Q: What is the target, and where does the binder sit?

A: It is a CheW-like domain-containing protein from Campylobacterales. The site combines largely hydrophobic strands, a methionine-bearing helix and loops with charged residues. All structures and binding changes here are computed predictions, not measurements.

Q: The target sequence is: MEDYIIFTIGDNYYALSVASIQRIIQVPSVTAIPNAHPMVEGMMSYEDRVIKVANFRAMMGMESFEESATGKSQKLLIYQTENAFFGIKVDQIEDIKSLDCSTLKHVDRLEANVSFVEMNGVIEIDDKLVNVIKSVTLPMKEREYNGNINGE

The starting 91-residue minibinder is: SLTIEEKVLKKIENIANEIEKGQSRSIPPYLMGFYNVGVLMNATGEYSEELLDLVKRILKVAEKLNMSDEVIEKAKRLIRRLEKKIKEAKQ

Folding the sequences together gives this model.
């Protein structure tokens, strides 16, 4: 059993392990980066540092800005793991629940990667399909975008 | 109410419809489609001609637009896996 934050982007439900979330804050000003990688929304100031904000909607194939909680209910997750430190803007935080990952409907590794997001599987909670995320990454700054790293 | 399987199948159908309507060159919608197909195949055990047809619809757009090998290869692998499983179920 592990605690997960359940949140929405549009009409879709996702879960991230609480262990990967350093903090939940109100969405700050996000500064656009000219010619940024499409999966990077911009940059923000956080605790005397500048960190990236992931374009999670783009990562999940949601190219249009769908109806979201109009500004005041949106939150930003400070996502931090051994290999990641950036913000993820979410529409609403729905709940925090303990999930037993052994009960997930897992997917094959081939289908688990969606852009820069690795999916763990799916679980039904209160008649909602919740997509449980294993990890999120961001591309390296200009190097990955401009570099021909193995099979782009 | 719908079963979890029916909900996932509907998501795949909606994704395929959006891809066909928008003729998107963006990769993530295709990958989300394949992820949801994977949920049905591996997590729920659903293997149907309807699911196979949905993946073929997505592949058709991807080929028309000359999408990346990542998209094309994943679609073709899913089709082969679905065809195999459907054939096995008929024995």
């Amino acid at each position: 059993m592990e605690d997960y934050i359940i949140f929405t982007i549009g009409d879709n439900y996702y879960a991230l392990s609480v262990a990967s979330i350093q903090r939940i804050i109100q969405v700050p000003s996000v500064t656009a980066i000219p010619n940024a990688h499409p999966m990077v929304e911009g940059m923000m100031s956080y605790e005397d540092r500048v960190i990236k904000v992931a374009n999670f909607r783009a990562m999940m194939g949601m190219e249009s800005f769908e109806e979201s909680a109009t500004g005041k209910s949106q939150k930003l997750l400070i996502y931090q793991t051994e290999n990641a430190f950036f913000g993820i803007k979410v529409d609403q935080i729905e709940d925090i629940k303990s999930l037993d990952c052994s009960t997930l409907k897992h997917v094959d590794r081939l289908e688990a990667n969606v852009s820069f997001v690795e999916m763990n599987g799916v679980i039904e909670i209160d008649d909602k399909l919740v997509n449980v995320i294993k990890s999120v990454t961001l591309p390296m700054k200009e190097r990955e975008y401009n570099g021909n790293i193995n099979g782009e | 109410s719908l079963t979890i399987e029916e909900k996932v199948l509907k998501k795949i159908e909606n994704i395929a419809n959006e891809i066909e309507k928008g003729q998107s060159r963006s990769i993530p919608p295709y990958l989300m489609g394949f992820y949801n197909v994977g949920v049905l195949m591996n997590a729920t055990g659903e293997y149907s001609e309807e699911l196979l047809d949905l993946v073929k619809r997505i592949l058709k757009v991807a080929e028309k637009l000359n999408m990346s090998d990542e998209v094309i290869e994943k679609a073709k692998r899913l089709i082969r896996r679905l065809e195999k499983k459907i054939k096995e179920a008929k024995q």

Is the first candidate, with binder mutations I19→L, N42→I and A43→K, likely to harm binding?

A: Yes, likely very harmful, and no reliable pose emerges. Originally I19 has no steady contact, N42 grazes the target's H106–D108 loop, and A43 rests against target K105. A lysine facing that lysine may be repelled.

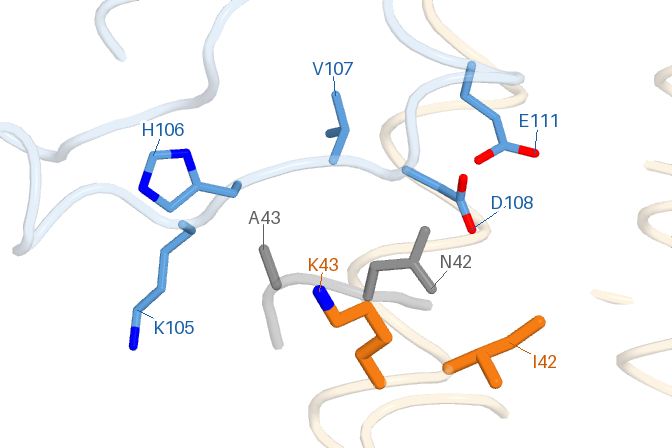
A43→K and N42→I overlaid on the earlier pose near target K105–D108, with old side chains gray, new ones orange and target residues blue. Here and below, any dashes link polar atoms that lie close in one sampled model; a bond that most other predictions lack is treated as absent in the text.

Q: Are P29→T and N42→K tolerated without loss of affinity?

A: Yes, predicted affinity even improves greatly, making this the running best. In helix 2, K42 lies against target H106, which asparagine only brushed, while T29 loosens contact with target G61. Binder E5 also gains a salt bridge to target K105. Lysine's reach may help, but neither mutation is tested alone.

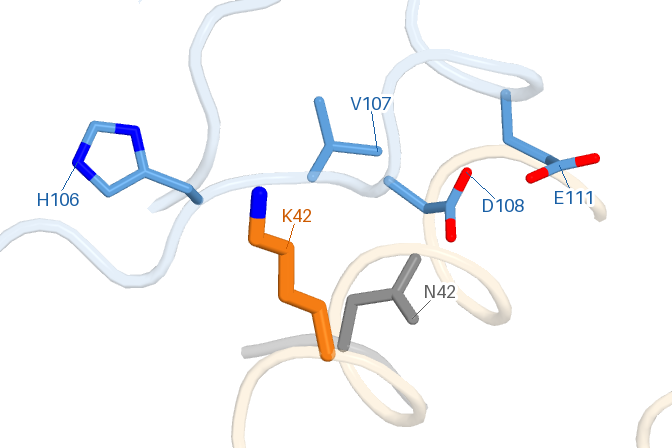
N42→K beside target H106, V107 and D108.

Q: True or false: with I4→K, T29→R and Y35→L, the binder falls behind the running best.

A: True, predicted binding is far weaker, with no dependable pose. T29 hardly meets the target, but I4 in helix 1 sits against target V122, I123 and L129, and Y35 in helix 2 against target V107, V114 and M119. Adding charge to one greasy contact and shrinking the other plausibly spoils both.

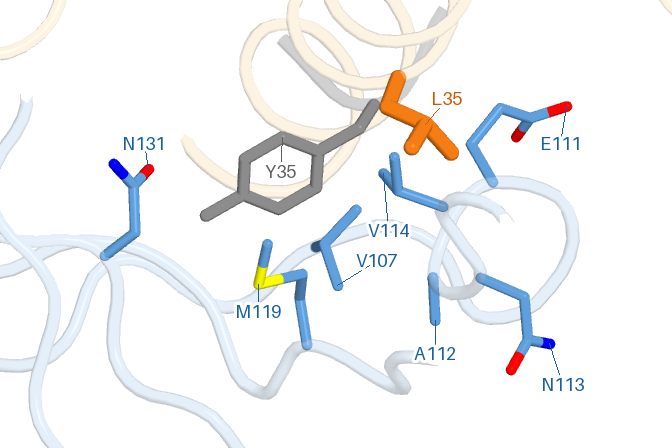
Y35→L overlaid on the earlier pose near target V107, V114 and M119.

Q: Is binding lost with I4→V, Y35→N and V39→E?

A: Yes, modelled binding drops sharply and placement becomes uncertain. Y35 and V39 both cover target V107 in the running best, and polar replacements probably suit that hydrophobic surface poorly.

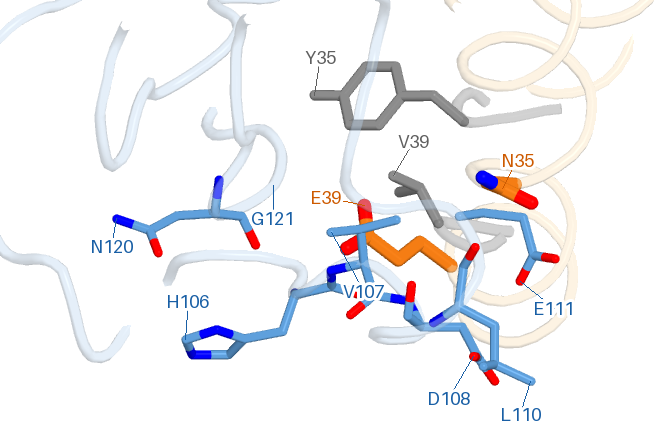
Y35→N and V39→E overlaid on the earlier pose near target V107 and G121.

Q: What's the binding outcome of K7→M and L31→E?

A: No meaningful shift is predicted, so neither is kept. M7 trades a salt bridge to target E124 and a backbone hydrogen bond to target D127 for packing against both and target L129. E31 still touches target V114 and adds a hydrogen bond to target S115's backbone. Gains and losses may cancel.

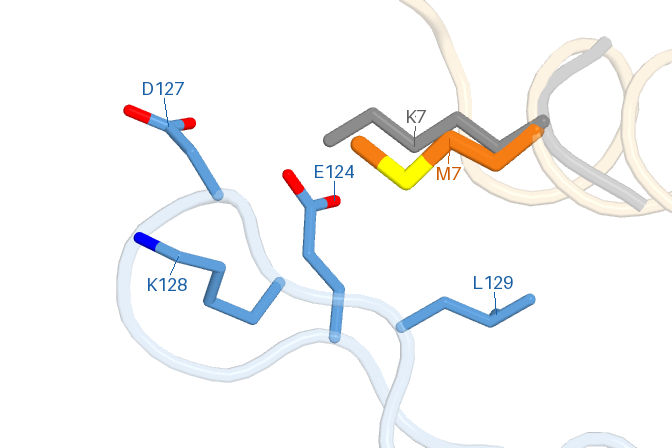
K7→M beside target E124, D127 and L129.

Q: Are I4→L and L78→E likely to be harmful?

A: Yes, likely severely so, leaving no trustworthy pose. L78 in helix 4 leans on target E111, where glutamate would bring like charges together. Leucine may also fit the target strands differently from I4.

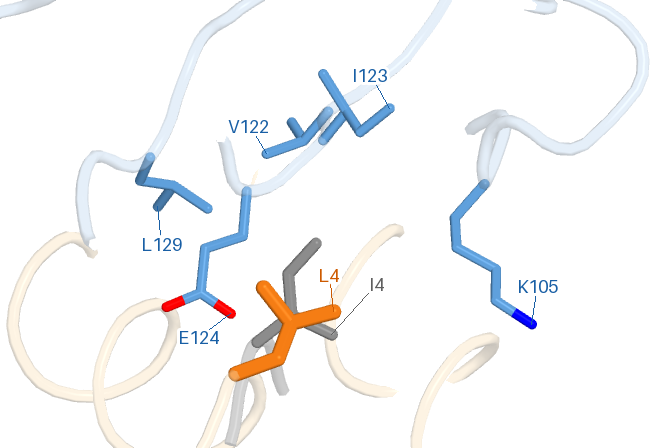
I4→L beside target V122, I123 and L129.

Q: Does affinity survive Y35→W, A43→W and L78→R?

A: No, predicted affinity falls steeply. Both tryptophans make broad contact, and R78 pairs with target E111. However, position 35 loses its hydrogen bond to target G121's backbone, and binder E5 and K7 lose their salt bridges. The added bulk may displace helix 1.

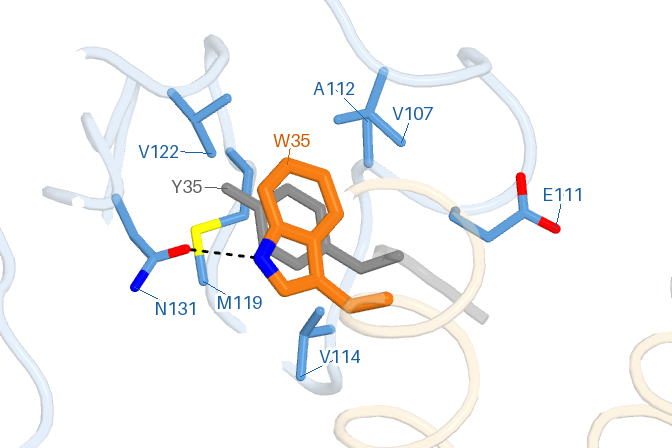
Y35→W among target V107, V114, M119 and N131.

Q: True or false: E5→V, K11→P and P28→A weaken binding.

A: True, the predicted loss is large, and the pose is unresolved. These remove the side chains that pair with target K105, hydrogen-bond to target N12 and nestle against target M59–G61, respectively. Proline may also distort helix 1.

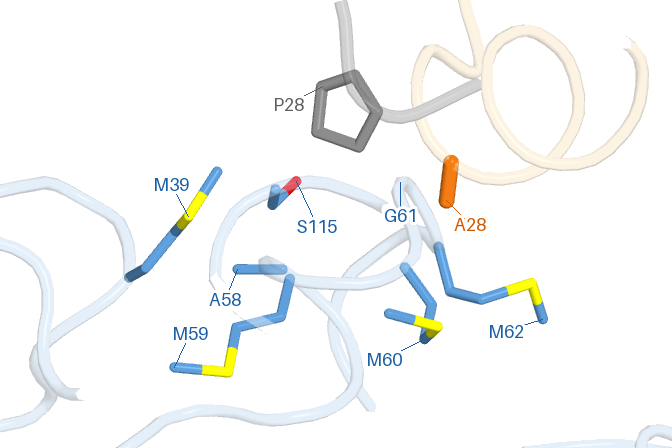
P28→A overlaid on the earlier pose near target M59, M60 and G61.

Q: Is binding lost with K11→E, F34→W and G38→L?

A: Yes, computed binding declines heavily, without a convincing pose. F34 and G38 skim the target loop around E111, so larger residues may crowd it. The K11 side chain that bonds to target N12 is also replaced.

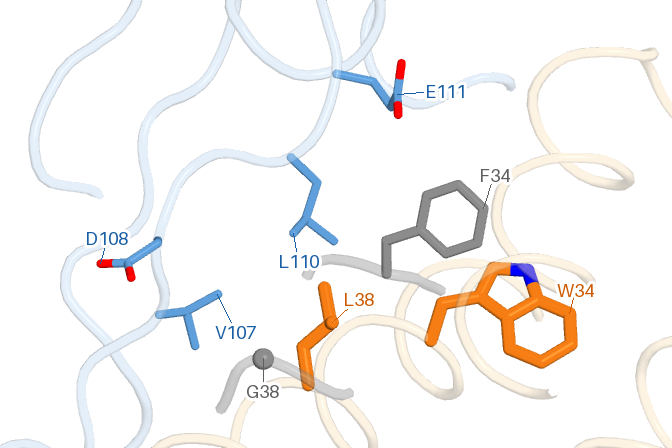
G38→L and F34→W near target V107, D108 and E111.

Q: What comes of I4→V, E5→V and V39→K?

A: A large predicted reduction, with no settled placement. V39 lies against target K105, V107 and V122. Lysine there would put positive charge beside hydrophobic residues and target K105, just as E5's countercharge disappears.

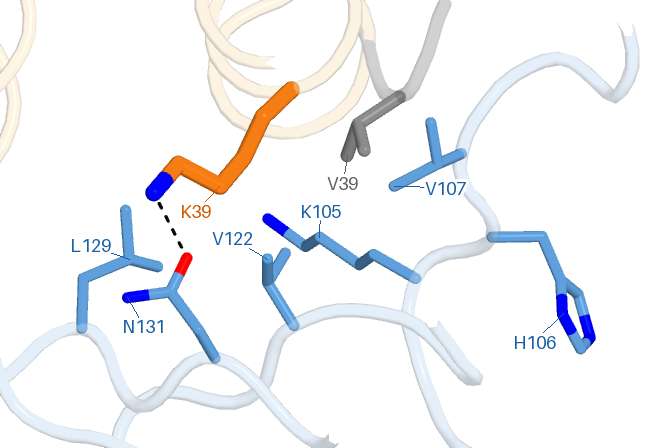
V39→K near target K105, V107 and V122.

Q: Are Y35→F and R77→Y likely to hurt?

A: Yes, likely a great deal. F35 keeps much of the ring packing but cannot make tyrosine's hydrogen bonds to target G121 and N131. Y77 exchanges a salt bridge with target E111 for contact with target L110. Either polar loss could matter.

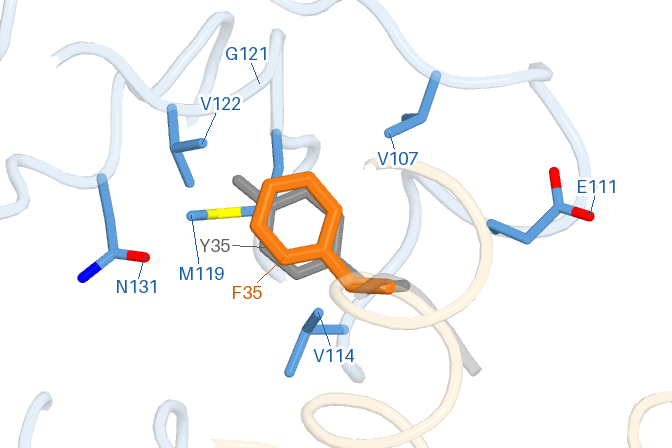
Y35→F beside target M119, G121 and N131.

Q: Are K42→M and R81→K tolerated?

A: No, predicted affinity drops. K81 preserves the salt bridges to target D108 and E111, whereas M42 only grazes target H106, and binder I4 and E5 lose hold of target K105. That suggests position 42 matters, without isolating it.

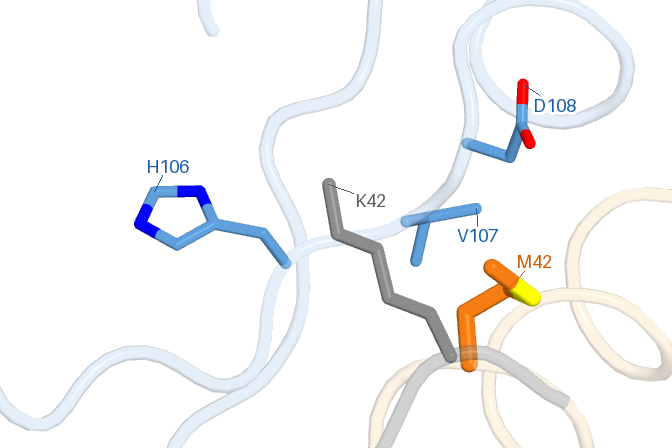
K42→M beside target H106, V107 and D108.

Q: True or false: with E5→M and A43→G, the candidate binds less well than the running best.

A: True, far less well in the prediction. M5 loses the salt bridge to target K105, and G43 scarcely reaches that residue. The pose shifts, and binder K7 loses its bonds to target E124 and D127, suggesting that contacts at target K105 help position helix 1.

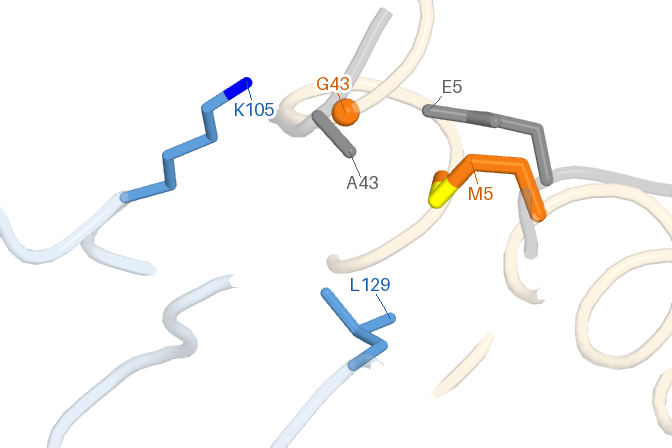
A43→G and E5→M near target K105 and L129, with the old binder overlaid on the new pose.

Q: Is binding lost with Y35→F and V39→E?

A: Yes, expected binding falls greatly, and no pose is credible. The tyrosine hydroxyl goes, and a carboxylate would face target V107 and V122, where shedding its water is probably costly.

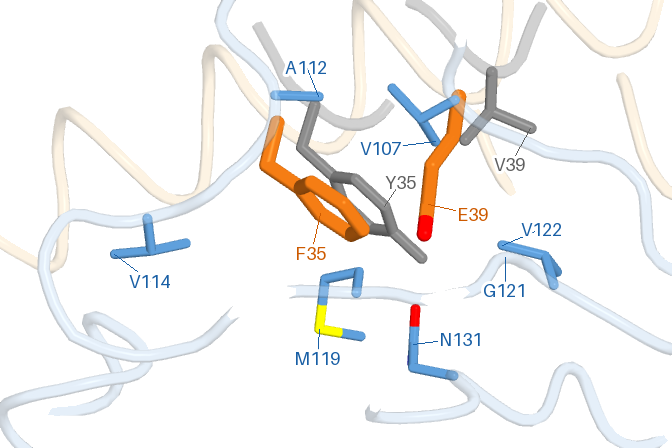
Y35→F and V39→E near target V107, V122 and N131.

Q: What's the outcome of V8→Q and K11→Y?

A: A predicted reduction. Q8 still touches target L129, and Y11 retains a hydrogen bond to target N12, so local contacts explain little. Farther off, binder P28 loses contact with target M60 and G61.

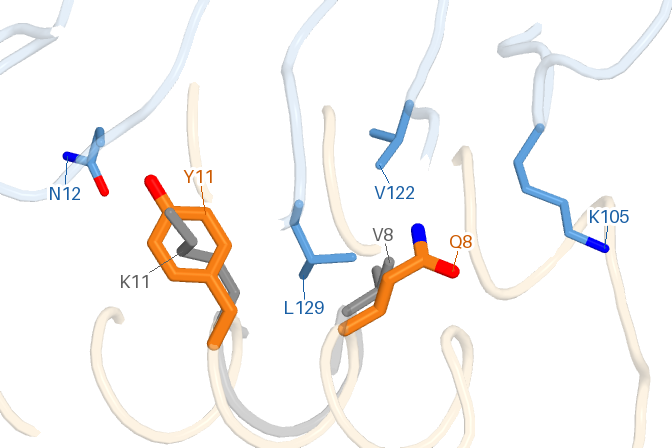
K11→Y and V8→Q beside target N12 and L129.

Q: Are E5→L, G38→E and L78→A likely to be harmful?

A: Yes, likely very harmful, with the binder's placement in doubt. E5 can no longer pair with target K105, alanine offers target E111 less surface, and E38 would approach the acidic target residues D108 and E111.

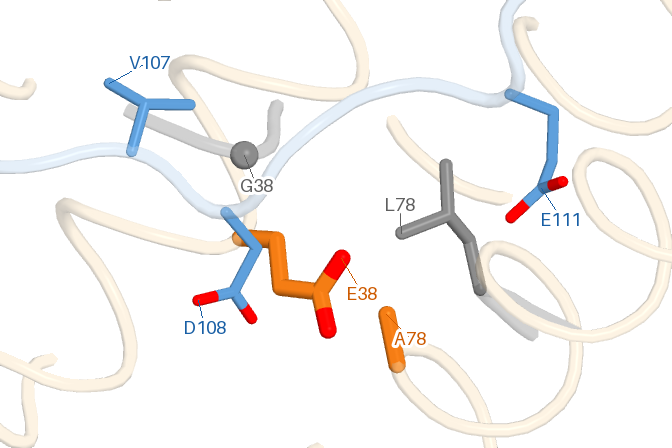
G38→E and L78→A near target V107, D108 and E111.

Q: Can the binder take P28→L and F34→L without losing affinity?

A: No, modelled affinity is much lower. L28 keeps proline's contacts with target M59–G61 and adds target S115, while position 34 still just brushes target E111. Binder E5 loses its salt bridge, but the contacts don't clearly explain so large a drop.

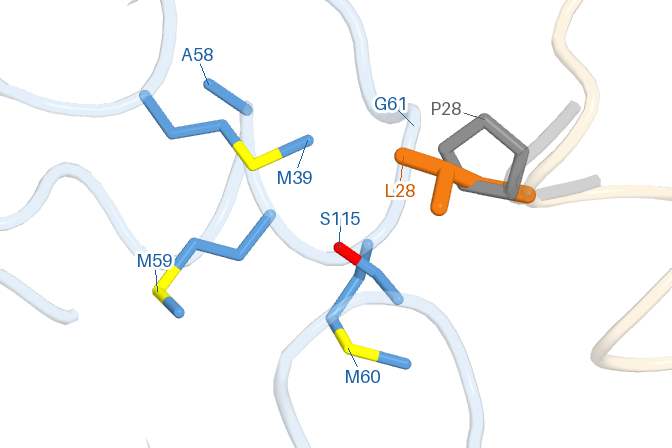
P28→L beside target M59, M60, G61 and S115.

Q: True or false: with R25→K, Y35→F and N36→Y, the binder no longer matches the running best's affinity.

A: False; it is predicted to bind better and becomes the running best. Loop position 25 has no steady contact either way. F35 keeps its hydrophobic seat without the hydrogen bonds. Where N36 made no lasting contact, Y36 presses against target V122 and hydrogen-bonds to target N131. Since the other F35 candidates fare badly, Y36 plausibly compensates for the missing hydroxyl, though its effect is not isolated.

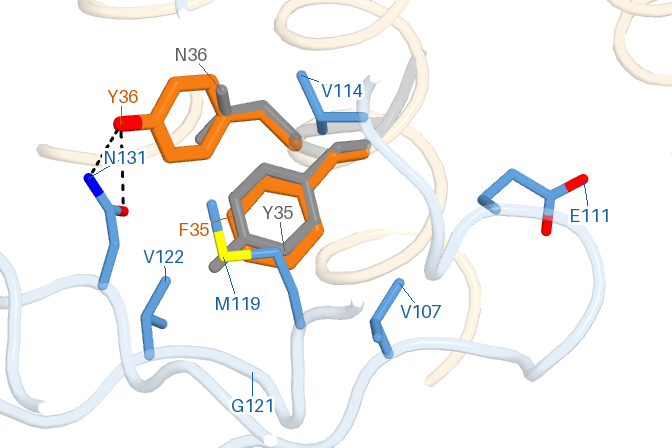
Y35→F and N36→Y among target V107, M119, V122 and N131.

Q: Which design is best overall?

A: That candidate, predicted to bind far better than the start. It carries R25→K, P29→T, Y35→F, N36→Y and N42→K.

Its sequence is: SLTIEEKVLKKIENIANEIEKGQSKSIPTYLMGFFYVGVLMKATGEYSEELLDLVKRILKVAEKLNMSDEVIEKAKRLIRRLEKKIKEAKQ

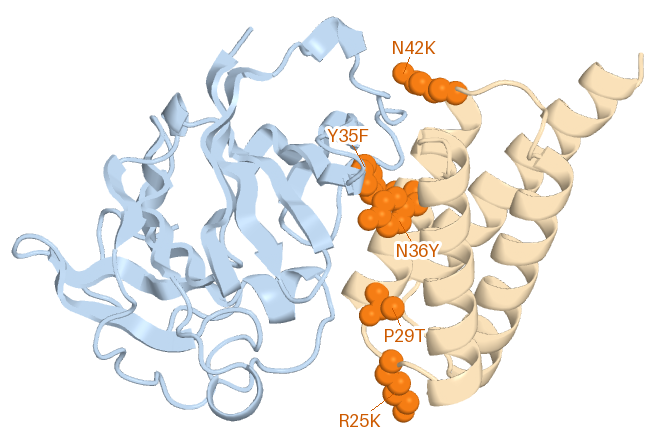
The final complex, with the target pale blue, the binder pale orange and side chains differing from the start as orange spheres.

Q: What does this target want from a binder?

A: The predictions favor a hydrophobic center on helix 2, with M32, an aromatic ring at 35 and V39 covering target V107, V114, M119 and V122. A tyrosine at 35 or 36 supplies a hydrogen bond to target N131. On helix 1, nonpolar I4 and V8 cover target L129, while compact P28 meets target M59–G61 and long K42 reaches target H106.

Around the rim, they favor complementary charges: E5 with target K105, a basic residue at 81 with target D108 and E111, and the apparently more replaceable K7 with target E124. Because the mutations come in groups, the warnings are inferences: avoid charge at 4 or 39, small residues at 35, bulk at 38 or 43, acids facing target E111, and proline within helix 1.